Researcher: Which surface of the target does the binder cover?

Modeller: The target is ferredoxin, and the antibody Fv covers two of its loops and the helices beside them. The patch mixes acidic residues with lysines and histidines, and includes a methionine. Every structure and outcome we discuss is computed, and none comes from a binding experiment.

Researcher: The target sequence is MSHENYQSIIETLHECMSTCNHCYDACLKEDNVKMMAQCIRLDRECADICAYLEQALGRGTPFVPELAQVCADICEACGTECKKHDHDHCQKCAEVCFKCAEECKKLAS

The starting design is VH: QVQLVQSGAEVVKPGASVKVSCKASGYTSTSDMFHWVRQAPGQGLEWIGSIGQELGIPNYAQKFQGRATLTVDTSISTAYMELSRLRSDDTAVYYCTRLYITKEVLKLVWGKGTTVTVSS VL: DIVMTQTPLSLSVTPGQPASISCKSSQSLEDSNGDSFLSWYLQKPGQSPQSLIYKVSNRVSGVPDRFSGSGSGTDFTLKISRVEAEDVGVYYCGQILVVQRTFGSGTKVEIK

Structure prediction before any mutation:
């Protein structure tokens, strides 16, 4: 029932989680890991909230607006940080995070 | 020994396009991006844009959005910058640069530049 | 974009005398670890720019110790303790904190 309205956002959340986890791992492999520290931290936060929200939507959570707003805020912070960095994996992560944030904002309203 | 080797000088007419290449050698990583910077005669350094090597995601300075096209061929470690609808004020030396990062060193490596002259 | 303001635009220096170049950024160049990503470049006549100093004060290998950098946040200085003939050229500051590279307008150093 309500699960059908979430198919598009669930696909976006899954892509965002996967992209942030890849960016997390790629940042840890950079020669200067210290430069990537904030990106790494936010990648972890973003991947975790996207995974949780996807699962919560599948279970029919009564907390959609609250969870979606938190997810949007974290995705926007992650995208903003990753966009600064001189690496393909960061630029891709930023793109996906901003898309996800926009979709989560719609869900929260 | 890391270096960036650029294509040779170009003379082109107004309204045409030019494509400049930049080949990287000596790098052990492709995680950093190619950057393009130009310098008009007697002027300073102007960033044009950058492109990632694996996914090919470009970034452009607002001034060049819609006129510049950045591409990369990772199989030959070569980046390309194409500038369309050329005007006389596009006459400049076009440099490619890449960030060289180690645990102890962080610097830009510059190509020798490609002179592009826009002349009728 | 991070605007870089460089002064002076030119210096005419007696050989052996010091020179000082100022660079100011429109926003902090510090990352989350407290490192400032301000670099200095020299473009000798007829050449491409070359890196002199990275992260404010670190000399690139082969750069003479008469070159020194200082500053933090938004306010940075390059000093040449004793200018030599080989130091002639245009000096630029630039930031690499973010992928959108920006540079100061340059300071032409010449021998009088």

I use HC and LC for the binder's heavy and light chains, each numbered sequentially. What does HC I101K do, in CDR-H3?

Modeller: It ranks lower than the parent sequence, our best design so far. The isoleucine only grazes target Asp31 and Asn32, while the lysine hydrogen bonds to target His87. However, HC Met33 loses its backbone hydrogen bond to target Asp86, and HC Leu106 leaves target Met35. Those losses may outweigh the gain.

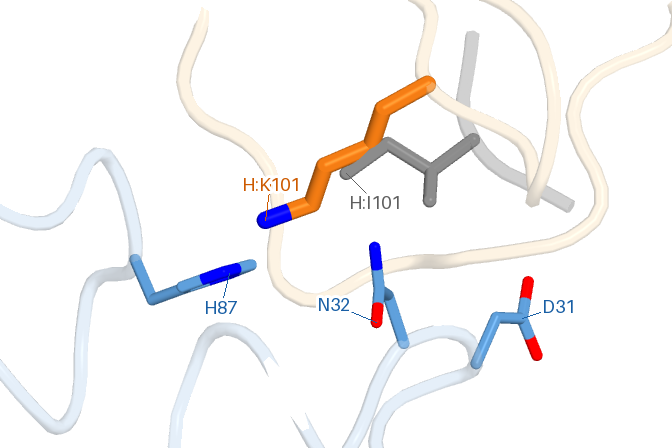
HC I101K beside target Asp31, Asn32 and His87, with the old side chain gray, the new one orange and target residues blue. Dashes in these pictures mark polar contacts in a single prediction; the text counts only contacts that most of the models share.

Researcher: What about LC F37D, in CDR-L1?

Modeller: This mutation is computed to be unfavorable. The phenylalanine rests against target Met35, whereas the aspartate finds no lasting partner. A short, charged side chain is probably a poor match for methionine's nonpolar surface. HC Ile57 and HC Asn59 also lose contact with target Gln91.

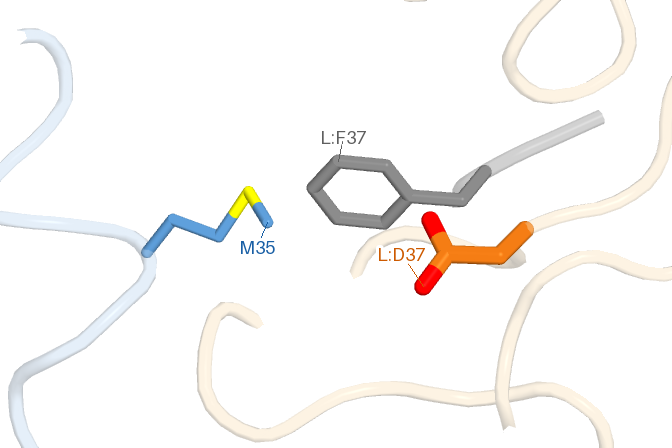
LC F37D with target Met35.

Researcher: And LC L97E, in CDR-L3?

Modeller: The ranking is essentially unchanged, so the leucine stays. Glutamate turns a faint contact with target Lys84 into a salt bridge, but HC Ile57 and HC Asn59 again let go of target Gln91. The gains and losses may cancel.

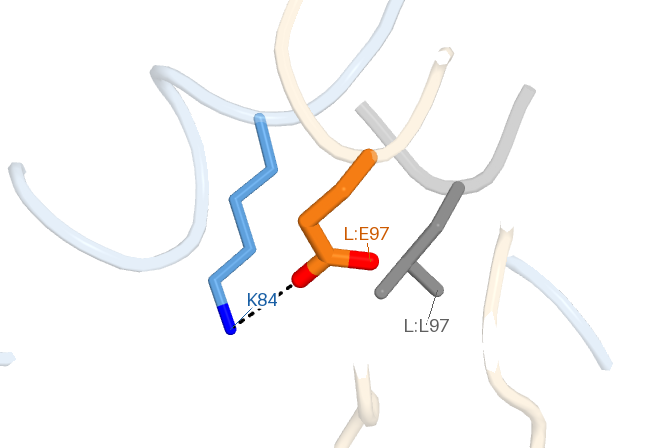
LC L97E with target Lys84.

Researcher: How does HC I57K fare, in CDR-H2?

Modeller: It ranks level with the parent sequence and is not kept. The isoleucine lies against target Gln91 and Lys92, while the lysine forms a salt bridge with target Glu95. Hydrogen bonds from HC Met33 to target Asp86 and from HC Asn59 to target Gln91 disappear, so this looks like another even trade.

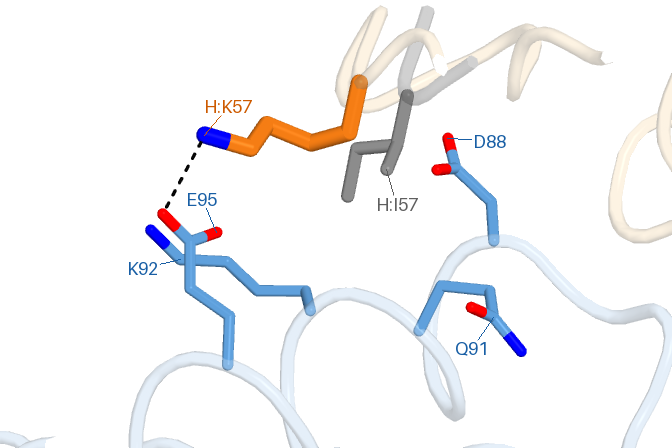
HC I57K with target Asp88, Gln91, Lys92 and Glu95.

Researcher: What happens with LC V99P, in CDR-L3?

Modeller: No real change in binding is predicted, and valine remains. Its backbone hydrogen bonds to the backbone of target Lys84. Proline, which has no amide hydrogen to donate, simply leans on that lysine, suggesting that the bond is dispensable.

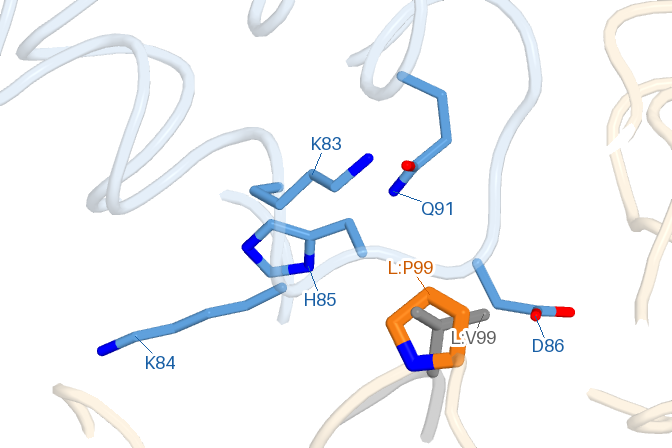
LC V99P with target Lys83, Lys84, His85, Asp86 and Gln91.

Researcher: What is the result for HC H35Y, in CDR-H1?

Modeller: It is predicted to impair binding severely. The histidine sits against target Asp86 and hydrogen bonds to it. With tyrosine, the complex cannot be placed reliably, so there are no new contacts to interpret. The longer side chain may not fit where the histidine meets the carboxylate.

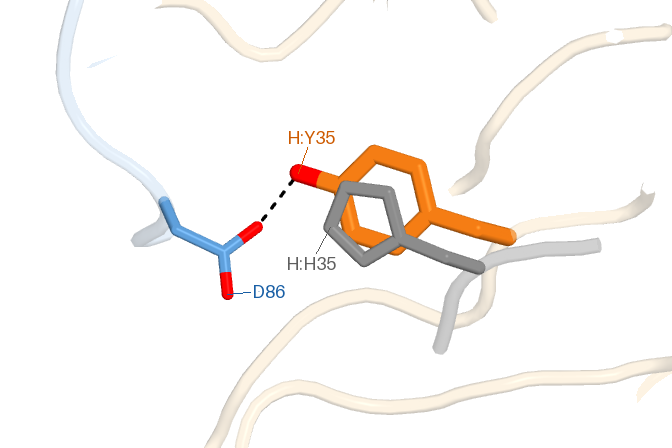
HC H35Y with target Asp86.

Researcher: How about LC F37W?

Modeller: That variant ranks lower. Phenylalanine touches target Met35, but with tryptophan the binding arrangement is uncertain. Since aspartate is also unfavorable here, I infer that the site prefers a nonpolar group of about phenylalanine's size.

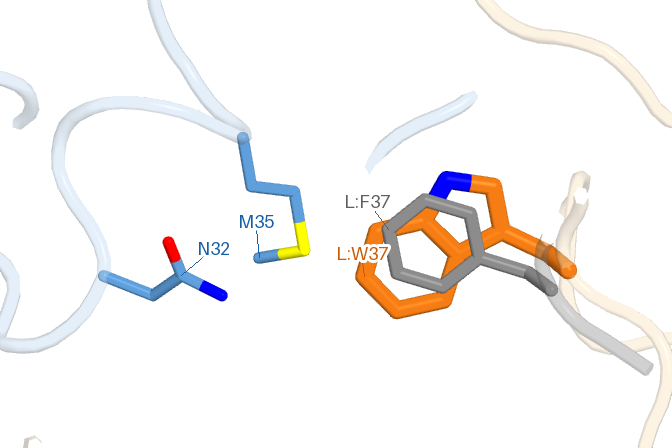
LC F37W with target Asn32 and Met35.

Researcher: What does HC M33L do, in CDR-H1?

Modeller: It is computed to be favorable, and this variant becomes the parent sequence. Leucine keeps methionine's contacts with target Asp86 and Gln91 and adds target His87, although the backbone hydrogen bond to Asp86 is absent in this model. Next door, HC Asp32 gains a hydrogen bond to His87. The branched, less flexible leucine may fit this loop more snugly.

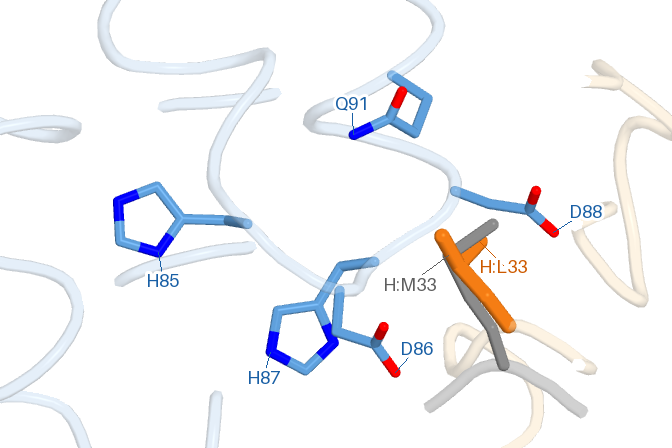
HC M33L with target His85, Asp86, His87, Asp88 and Gln91.

Researcher: And HC L55R, in CDR-H2?

Modeller: The effect is computed to be neutral, so it is not carried forward. Like leucine, arginine lies against target Asp88 and Lys92 and bonds to Asp88 through its backbone. Its charge produces no salt bridge, and HC Asp32 loses its bond to target His87.

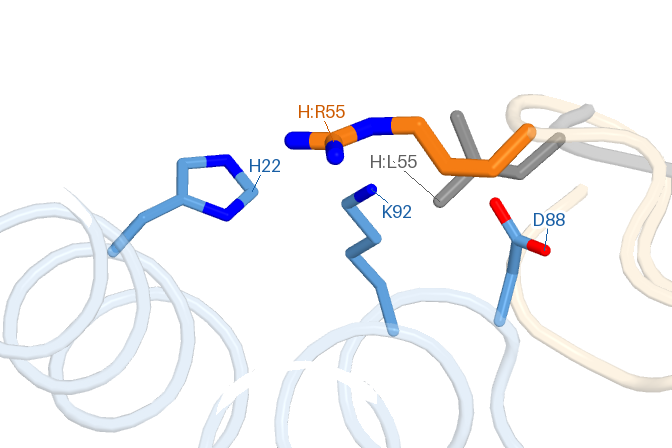
HC L55R with target His22, Asp88 and Lys92.

Researcher: What about HC D32T, in CDR-H1?

Modeller: Binding is predicted to improve, and the mutation joins HC M33L in the parent sequence. The aspartate hydrogen bonds to target His87, while threonine only brushes His87 and Asp86, so added contact cannot explain the result. In the starting design, the aspartate sits close to the like charge of target Asp86. Relief of that repulsion is a plausible reason.

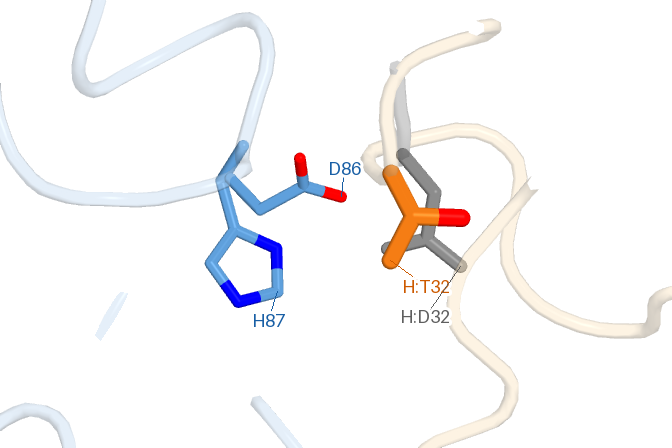
HC D32T with target Asp86 and His87.

Researcher: What does HC T32N give at that position?

Modeller: It ranks about the same, and threonine stays. Asparagine is much more engaged, hydrogen bonding to the backbone of target Asp86 and to both the backbone and side chain of target Asp88. Yet HC Ser31 loses its bonds to target Glu30, His87 and Asp88. The loop seems to redistribute its contacts without net benefit.

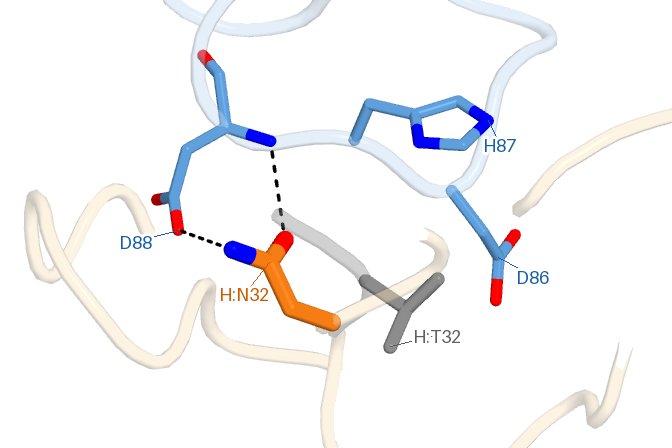
HC T32N with target Asp86, His87 and Asp88.

Researcher: And HC T32K?

Modeller: Predicted binding hardly moves, so the parent sequence stands. Like threonine, lysine makes only slight contact, here with target Asp86 and Asp88, while HC Ser31 switches from its previous partners to Asp86. With threonine, asparagine and lysine all comparable, what matters at this position appears to be the absence of a negative charge.

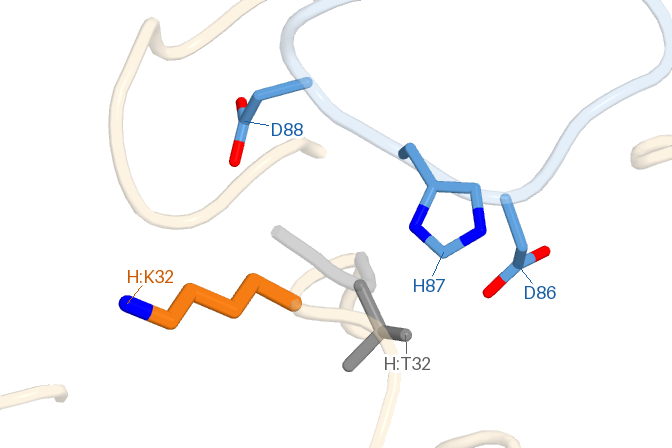
HC T32K with target Asp86, His87 and Asp88.

Researcher: How does LC R101E fare, in CDR-L3?

Modeller: It ties with the parent sequence and is not adopted. Arginine forms a salt bridge with target Asp86, and glutamate puts a like charge there instead. One would expect a penalty, and the contacts do not explain its absence. Repulsion near Asp86 evidently does not count equally at every position.

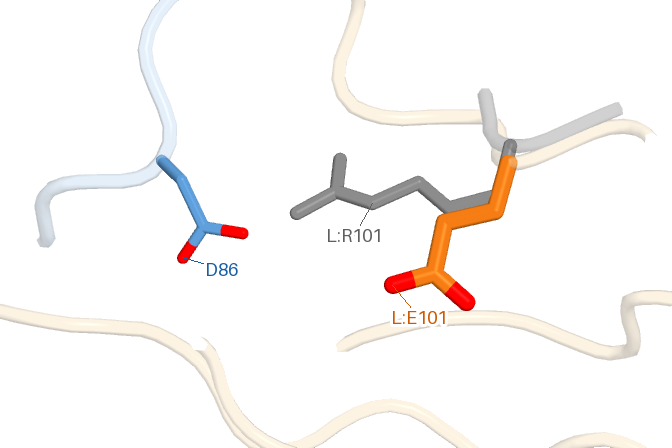
LC R101E with target Asp86.

Researcher: What happens with LC D35E, in CDR-L1?

Modeller: The ranking holds steady, and we keep aspartate. It scarcely reaches target Lys34, while the longer glutamate makes a salt bridge. The attraction may only repay the cost of stripping water from the charges and restraining flexible side chains.

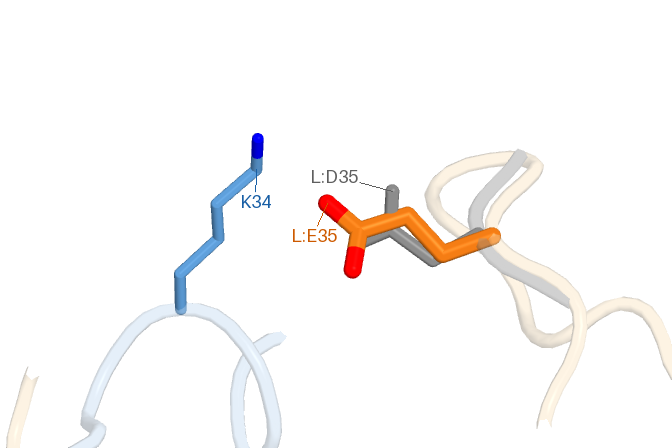
LC D35E with target Lys34.

Researcher: What about HC L55Y?

Modeller: This variant ranks higher and becomes the parent sequence. Tyrosine retains leucine's backbone bond to target Asp88 and its contacts with Asp88 and Lys92. HC Leu33 now reaches Asp88 and HC Ile57 reaches target Glu95, though HC Glu54 comes near Asp88's like charge and HC Leu106 leaves target Met35. Since arginine brings no gain here, the flat ring may help more than size alone, perhaps by covering the nonpolar stem of Lys92.

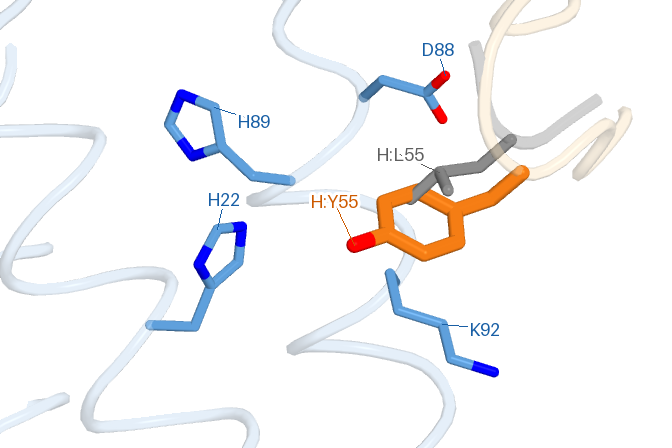
HC L55Y with target His22, Asp88, His89 and Lys92.

Researcher: And HC L33F?

Modeller: It is computed to be strongly unfavorable, so leucine stays. Phenylalanine keeps leucine's contacts with target Asp86, Asp88 and Gln91 and adds His87. But HC Ser31 loses its bonds to target His87 and Asp88, and HC Ile57 loses target Glu95. The ring may crowd its neighbors, although these changes do not fully explain so large a drop.

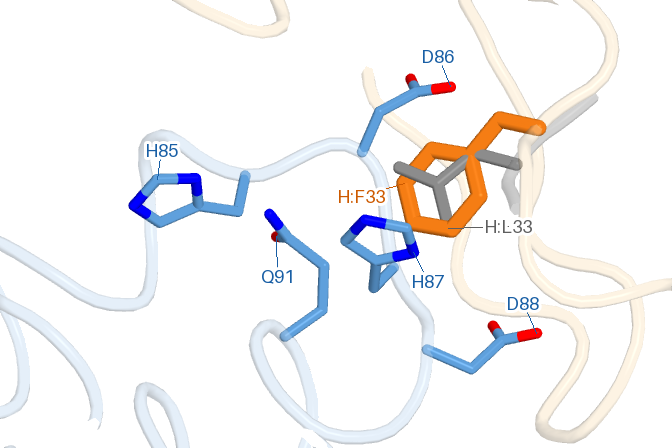
HC L33F with target His85, Asp86, His87, Asp88 and Gln91.

Researcher: Which design is best overall?

Modeller: The one carrying HC D32T+M33L+L55Y. It ranks far higher than the starting design, and its interface is predicted with confidence. Its sequence is VH: QVQLVQSGAEVVKPGASVKVSCKASGYTSTSTLFHWVRQAPGQGLEWIGSIGQEYGIPNYAQKFQGRATLTVDTSISTAYMELSRLRSDDTAVYYCTRLYITKEVLKLVWGKGTTVTVSS VL: DIVMTQTPLSLSVTPGQPASISCKSSQSLEDSNGDSFLSWYLQKPGQSPQSLIYKVSNRVSGVPDRFSGSGSGTDFTLKISRVEAEDVGVYYCGQILVVQRTFGSGTKVEIK

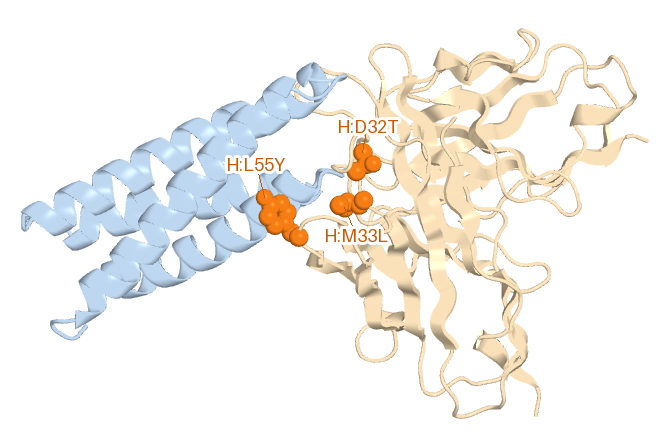
The whole final complex, with the target pale blue, the binder pale orange and the side chains that differ from the start as orange spheres.

Researcher: What does this target want from a binder?

Modeller: The predictions favor a close fit around target Asp86, His87 and Asp88, extending to Gln91 and Lys92. That means histidine at HC 35 to hydrogen bond with Asp86, leucine at HC 33 against the loop, and a nonacidic residue such as threonine at HC 32. They also favor tyrosine at HC 55, against target Asp88 and Lys92, and phenylalanine at LC 37, against target Met35.

They argue against larger rings at HC 33, HC 35 and LC 37, aspartate at HC 32 or LC 37, and lysine at HC 101. New salt bridges to target Lys34, Lys84 or Glu95 bring no predicted gain, so side-chain shape appears to matter more here than extra charge pairs.